# Mutations in an antibody Fv against a bacterial DUF4440 domain-containing protein

The target was a bacterial DUF4440 domain-containing protein: MNKEQIENLTQHWINTLGTQSPEQVVNLYTDDAILIPTVSNEIRESKEAKLNYFETFLQKKPKANIIESTVTLNADGATHTGKYVFNLETDQGEKSVTCRFTFQFKQIENGEWKITHHHSSLNPEN

The starting Fv, numbered sequentially along each chain, was: VH: QVQLQQPGTELVKPGASVKLSCKASGYTSTSYVMHWVKQRPGQGLEWIGHIFSTNDNANYNEKFKRMATLTVDKSSSTAYMQLSSLTSEDSAVYYCARGNYKRRGAATYWGQGTSVTVSS VL: EIQMTQTTSSLSASLGDRVTISCRASQDVDNELNWYQQKPDGTVKLLIYYTNKLESGVPSRFSGSGSGTDYSLTISNLEQEDIATYFCQQLKDLKGTFGGGTKLEIK

Modelled complex:
Amino acid sequence: MNKEQIENLTQHWINTLGTQSPEQVVNLYTDDAILIPTVSNEIRESKEAKLNYFETFLQKKPKANIIESTVTLNADGATHTGKYVFNLETDQGEKSVTCRFTFQFKQIENGEWKITHHHSSLNPEN
Amino acid sequence: QVQLQQPGTELVKPGASVKLSCKASGYTSTSYVMHWVKQRPGQGLEWIGHIFSTNDNANYNEKFKRMATLTVDKSSSTAYMQLSSLTSEDSAVYYCARGNYKRRGAATYWGQGTSVTVSS
Amino acid sequence: EIQMTQTTSSLSASLGDRVTISCRASQDVDNELNWYQQKPDGTVKLLIYYTNKLESGVPSRFSGSGSGTDYSLTISNLEQEDIATYFCQQLKDLKGTFGGGTKLEIK
């Protein structure tokens, strides 16, 4: 796996938000993957907790685009850090917000690459 | 290097719509952002909006949100902007301009512009 | 909407001069500030992105600076080919707006 292929995994996660299917999004994670989401106080450590998060988050019809990207390759995984800009639908219209992200990917036994950790946070200085 | 081809002129009647094209050549990347920019004679540049090729995500300047629609046809390497309900205030040169995340979205390549004239 | 102001609409300078063009944002733009040059024939090119990053092929006599709401483009050792209009553009959260432009003339 090269750096571009890891960036494509994150792009695939972004594109999967467009399906509006919490199940398809959560299927990109391992069941025990840790999700620390931007817009919830609860850290999501189970498949059910992640499903509950995306059932709510996808109601905002999120779209995103990467604006900053760094990939670190490891023997059994990769870490992708950077920034993405979300467009969210709210009752006051469309809102754009820049978030910082970390994705950890690992190759599982069947050869697929899945998310094992995902942290997303607001840019603190605005 | 990327080259962006735009038609030179379009004549449009008030109240009508026009669909402007921007065809890219000479590039190898499918991940880009296409900006659209308006310039009336003797005036500055106005950002209309942009569209990302990877997911068709479009964002607009609030001034243009009701009249402009951005699309991308990846198979023909062509971006489009449709402008609706045109008035004489919409007579301008319209540029397409392309960037990517390595320039933080800034527009590295510019088309020559299409001159749109709205006249009765 | 973030508004961008270039208070100097026209500027005259001599060859070899150092010229500074200012741009002010209505709110903090997180250094997401670009500079473009438009030649008299209408041709536009990127000079500076992200406040101070020089685009490939742009002469080193161009430089950018600033933070928060206040940004500047500096042209050192002004040359005839620098006759153009210069626009700032913010791209905070990828939603851009341009300043009104500063037309530079050589006297």

Every structure here was predicted, and every statement about binding was inferred from those models without any measurement.

## The VL loops

The first variant carried VL L94F, and its predicted affinity for the target worsened sharply. In CDR-L3, Leu94 had rested against Ile67 and Val85, two hydrophobic residues on the target's strands. With phenylalanine there, the Fv could not be placed on the target with confidence. Both side chains are nonpolar, so the likely problem was shape: a broad, rigid ring may not fit where a branched leucine does.

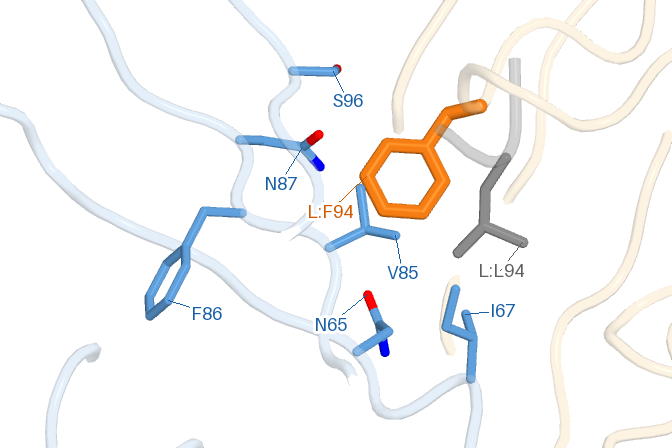
VL L94F overlaid on the parent's pose near target Ile67 and Val85, with the old side chain in gray, the new one in orange and target residues in blue. The close-ups each come from a single predicted structure, whose polar contacts are dashed; the text goes by what most predictions agree on, which may be fewer bonds.

With VL D28K, the modelled interface was better than that of the parent sequence. Asp28, in CDR-L1, had lain against Asn126 at the target's C-terminal end, whereas the lysine made no consistent contact in this model. No new bond accounted for the gain. One possibility is electrostatic, since Asn126 follows the acidic Glu125, and a positive charge may suit that neighborhood better than a negative one. D28K became part of the parent sequence.

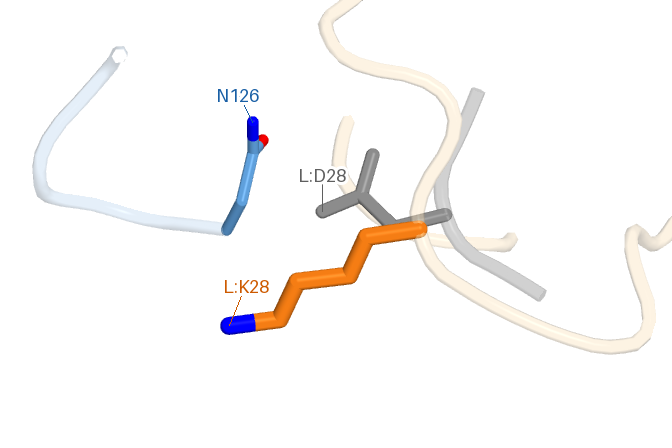
VL D28K beside target Asn126.

## CDR-H2 and CDR-H1

Engineered into the new parent sequence, VH N57W was predicted to loosen binding greatly. Asn57, in CDR-H2, had leaned on target Lys63 and formed hydrogen bonds with target Asn65 and Asn87. The tryptophan variant gave no reliable binding mode. An asparagine amide can both donate and accept hydrogen bonds within a small space, and a bulky indole probably could not reproduce that arrangement.

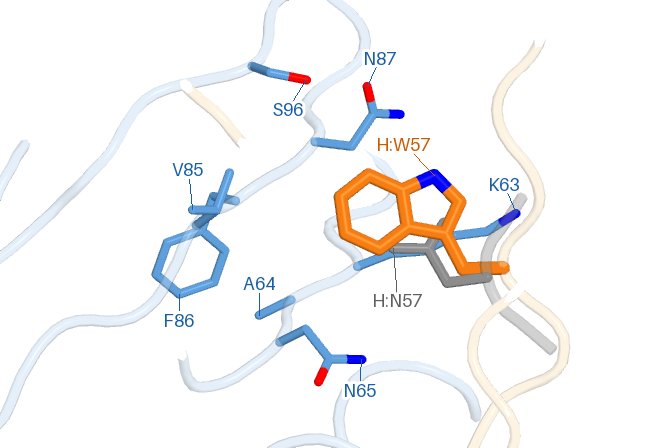
VH N57W among target residues including Lys63, Asn65 and Asn87.

Following VH S31R, the modelled complex showed essentially unchanged binding. Ser31, in CDR-H1, had no persistent contact with the target, while the longer arginine reached a helix and hydrogen-bonded to target Asn8. An exposed bond like this may barely repay the cost of displacing water and restraining a flexible side chain. The parent sequence kept its serine.

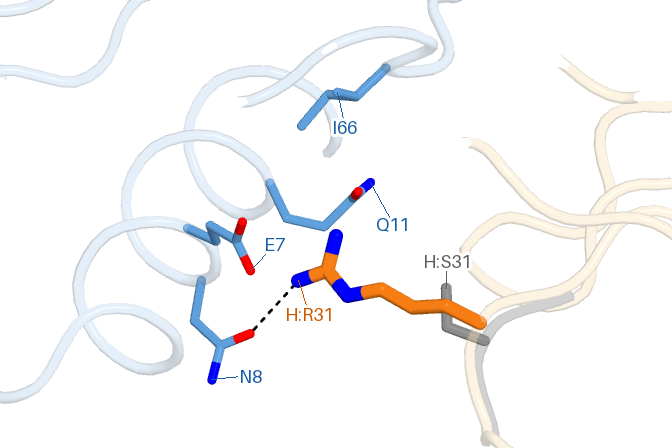
VH S31R near target Glu7, Asn8, Gln11 and Ile66.

VH F52I was a large predicted loss for binding. The ring of Phe52, in CDR-H2, had packed against target Asn65, and with isoleucine the complex had no dependable pose. Isoleucine preserves hydrophobicity but is smaller and branches close to the backbone. The result suggested that the flat aromatic face mattered, either to cover Asn65 or to support the loop around it.

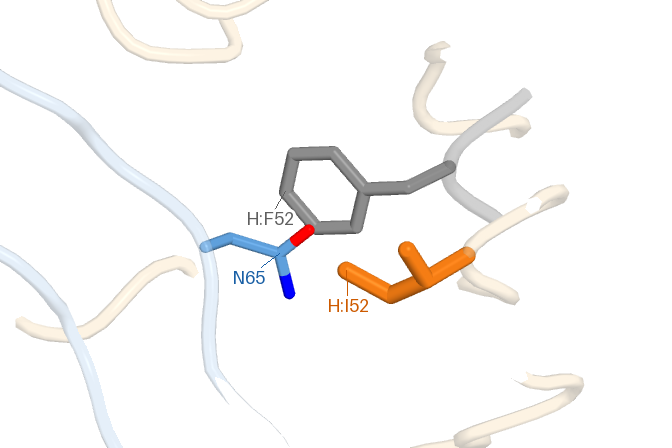
VH F52I next to target Asn65.

Once VH N55H was in the sequence, expected affinity was much lower. Asn55, in the same loop, had made hydrogen bonds to the backbone of target Ala64 and to target Asn65. The histidine variant did not settle into a trustworthy complex. Histidine is also polar, but its ring holds donor and acceptor atoms in different places, and a backbone partner has little freedom to adjust.

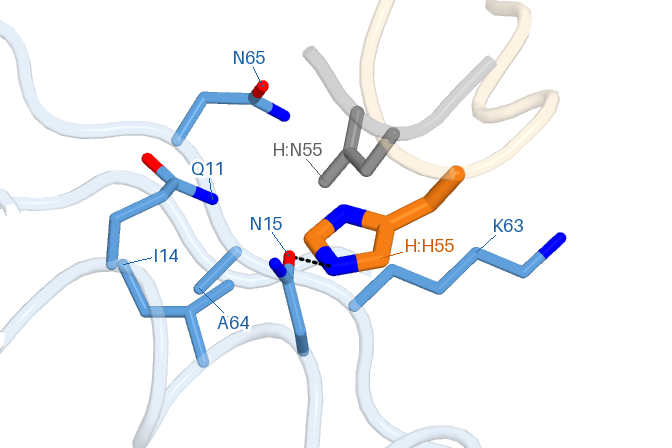
VH N55H with target Ala64, Asn65 and nearby residues, including Gln11 and Asn15.

The next variant carried VH N57E, and predicted affinity worsened steeply. Glutamate might seem a good partner for target Lys63, yet no convincing pose emerged to replace the one in which Asn57 bonded to target Asn65 and Asn87. Glutamate is longer than asparagine and cannot normally donate a hydrogen bond. Together with N57W, this suggested that the site depended on the amide's size and bonding pattern. None of these VH mutations was carried forward.

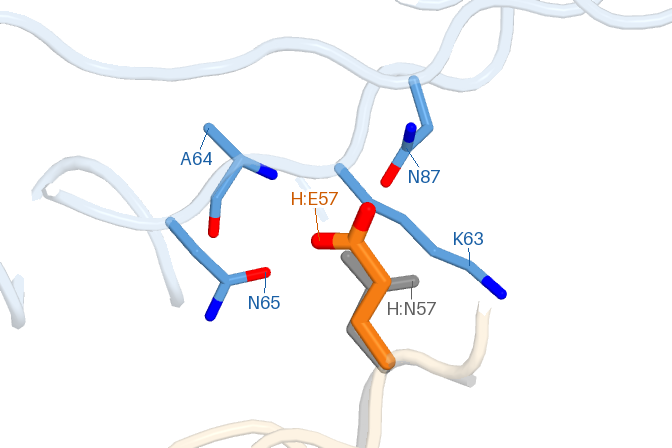
VH N57E overlaid on the parent's pose, with target Lys63, Ala64, Asn65 and Asn87.

## CDR-L1, CDR-L3 and CDR-H1

For VL D30A, the computed interface was better than the parent's. Asp30, in CDR-L1, had only grazed target Asn123 and Asn126, whereas alanine packed against Asn126. A small neutral side chain may approach more easily than a carboxylate, which holds tightly to water. As with D28K, the mutation also removed a negative charge facing the target's tail. Ala30 joined Lys28 in the parent sequence.

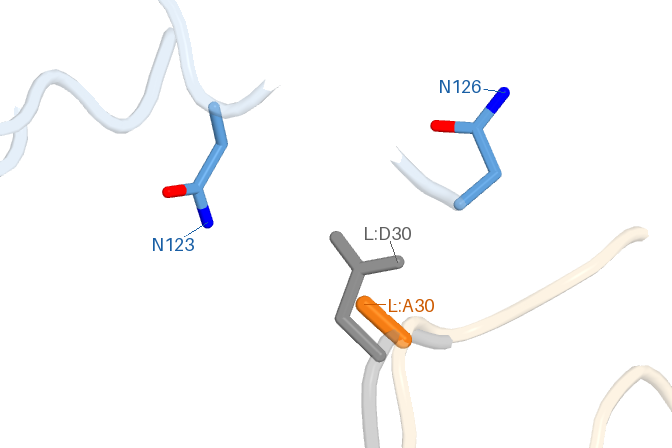
VL D30A near target Asn123 and Asn126.

Introduced into that parent, VL D93T loosened predicted binding severely. Asp93, in CDR-L3, had packed against target Ser96 and hydrogen-bonded to both the side chain and the backbone of target Thr98. Threonine left the binding mode uncertain, probably because a single hydroxyl lacks the reach and the paired acceptors of a carboxylate. Unlike the two aspartates in CDR-L1, this one had specific hydrogen-bond partners, and it was retained.

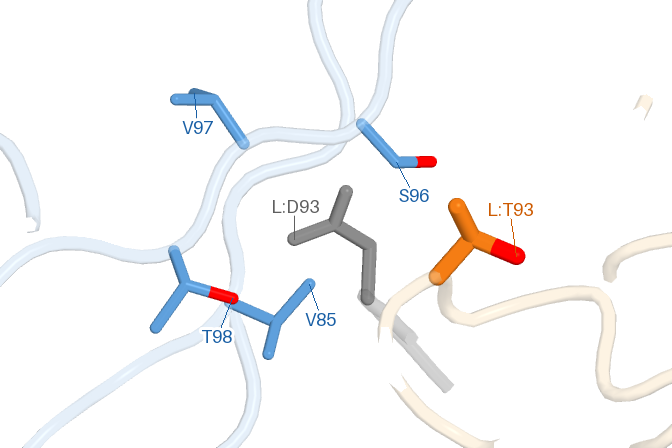
VL D93T overlaid on the parent's pose, with target Val85, Ser96, Val97 and Thr98.

Following a second introduction of VH S31R, now alongside VL Ala30, modelled binding was again about the same. Serine still had no steady partner, and this time arginine merely brushed target Gln11, without the bond to Asn8. A contact that shifts between models is weak evidence of an anchor. Ser31 stayed.

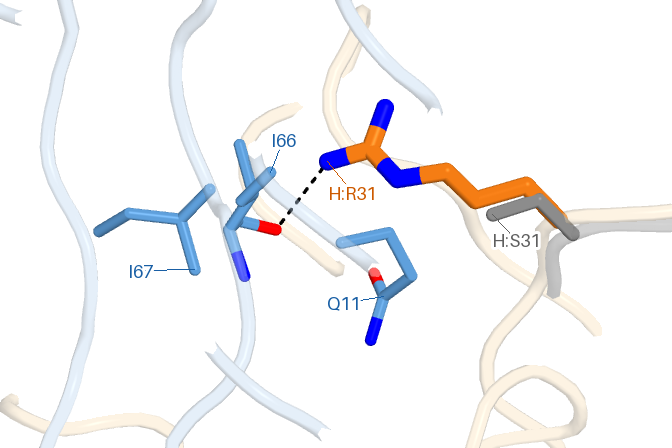
VH S31R near target Gln11, Ile66 and Ile67.

VL K28R was predicted to be roughly binding-neutral. In the current parent, Lys28 lay against target Asn126. Arginine kept that contact and added a hydrogen bond to the same residue's backbone, while VL Asp93 picked up a contact with target Val97. These additions brought no clear benefit, consistent with charge mattering more at position 28 than the exact side chain. Lysine was kept.

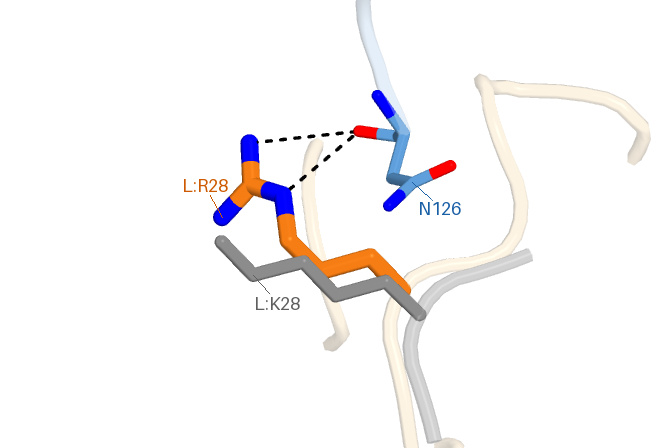
VL K28R beside target Asn126.

## Around the target strand from Asn65 to Glu68

Once VH G105N was in the sequence, predicted affinity was much higher. Gly105, in CDR-H3, had made no lasting contact, but asparagine formed a hydrogen bond to the backbone of target Ile66. VH Tyr101 also came to pack on Ile66, and VH Thr54 gained a backbone hydrogen bond with target Asn15. In exchange, VL Asp93 lost its packing on Ser96 and its bond to the Thr98 backbone.

The amide plausibly satisfied an available backbone group on the strand, and replacing glycine may also have steadied the loop. Because several contacts shifted, the new bond need not explain the whole gain. G105N entered the parent sequence.

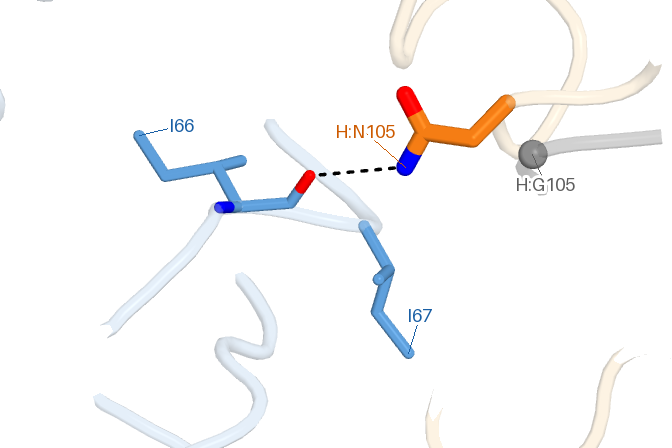
VH G105N beside target Ile66 and Ile67.

The next variant carried VL E32Y, and its predicted affinity worsened markedly. Glu32, in CDR-L1, had scarcely reached target Ile67, while tyrosine packed against it and hydrogen-bonded to target Glu68. However, the bonds from VH Asn105 to Ile66 and from VH Thr54 to Asn15 both disappeared. The larger ring may have nudged the Fv out of position, showing why a mutation has to be judged across the whole interface. Glu32 was retained.

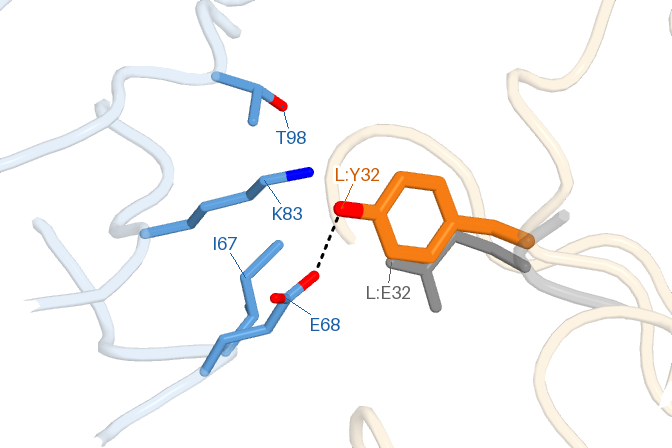
VL E32Y with target Ile67, Glu68, Lys83 and Thr98.

With VH A58G, the modelled interface was about equal to the parent's. Alanine and glycine at this CDR-H2 position both made only glancing contact with target Asn87, so the methyl group appeared to contribute little. The mutation was not adopted.

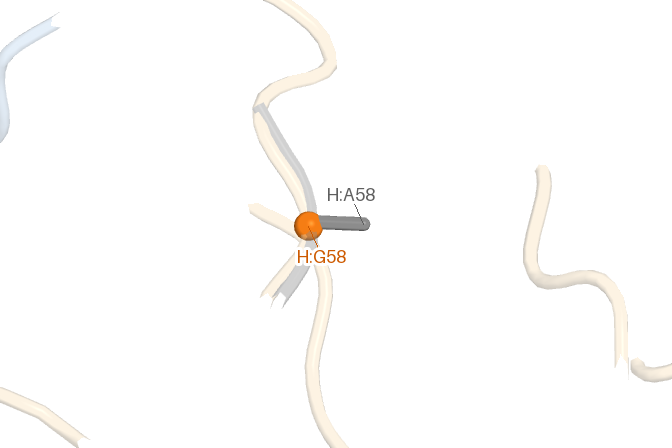
VH A58G, with no target residue close enough to be drawn.

## The interface as a whole

The best design combined VL D28K, VL D30A and VH G105N. It had a confidently modelled interface and was predicted to bind far better than the starting Fv.

Its sequence was: VH: QVQLQQPGTELVKPGASVKLSCKASGYTSTSYVMHWVKQRPGQGLEWIGHIFSTNDNANYNEKFKRMATLTVDKSSSTAYMQLSSLTSEDSAVYYCARGNYKRRNAATYWGQGTSVTVSS VL: EIQMTQTTSSLSASLGDRVTISCRASQKVANELNWYQQKPDGTVKLLIYYTNKLESGVPSRFSGSGSGTDYSLTISNLEQEDIATYFCQQLKDLKGTFGGGTKLEIK

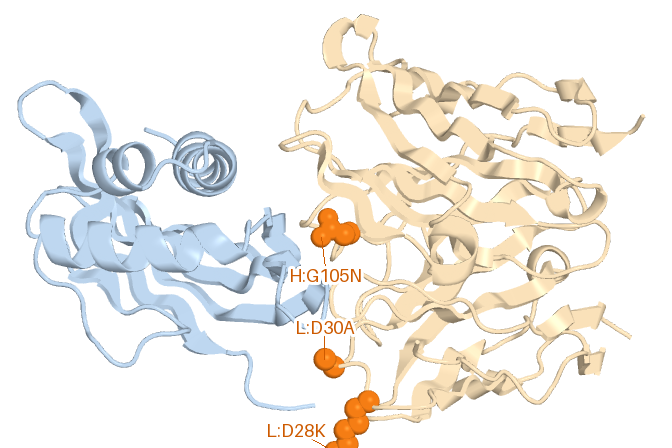
The final complex, with the target in pale blue, the Fv in pale orange and the side chains that differ from the start as orange spheres.

The predictions favored close-fitting side chains along the target's strands. In VH, that meant the aromatic Phe52 against Asn65, and compact amides at Asn55, Asn57 and Asn105 bonding to Asn65, Asn87 and the backbone of Ala64 and Ile66. In VL, it meant the aliphatic Leu94 on Ile67 and Val85, and the carboxylate of Asp93 at Thr98. Near the target's tail, the models preferred lysine or arginine at VL 28 and alanine at VL 30 over aspartate.

Other VH residues supported the interface but were never varied. Thr54 met the target's helix, Asn59 bonded to Asn87, Tyr101 bonded to Glu7 and covered Ile66 and Ile67, and Lys65 and Arg104 formed salt bridges with Glu94 and Glu68, respectively.

The predictions argued against larger rings at VL 32, VL 94 and VH 57, against losing the ring at VH 52, and against swapping the hydrogen-bonding residues at VH 55, VH 57 and VL 93 for merely similar polar ones. Extra bonds at the rim brought little, and the largest predicted gain came from giving a glycine near the central strand an amide that could reach the target's backbone.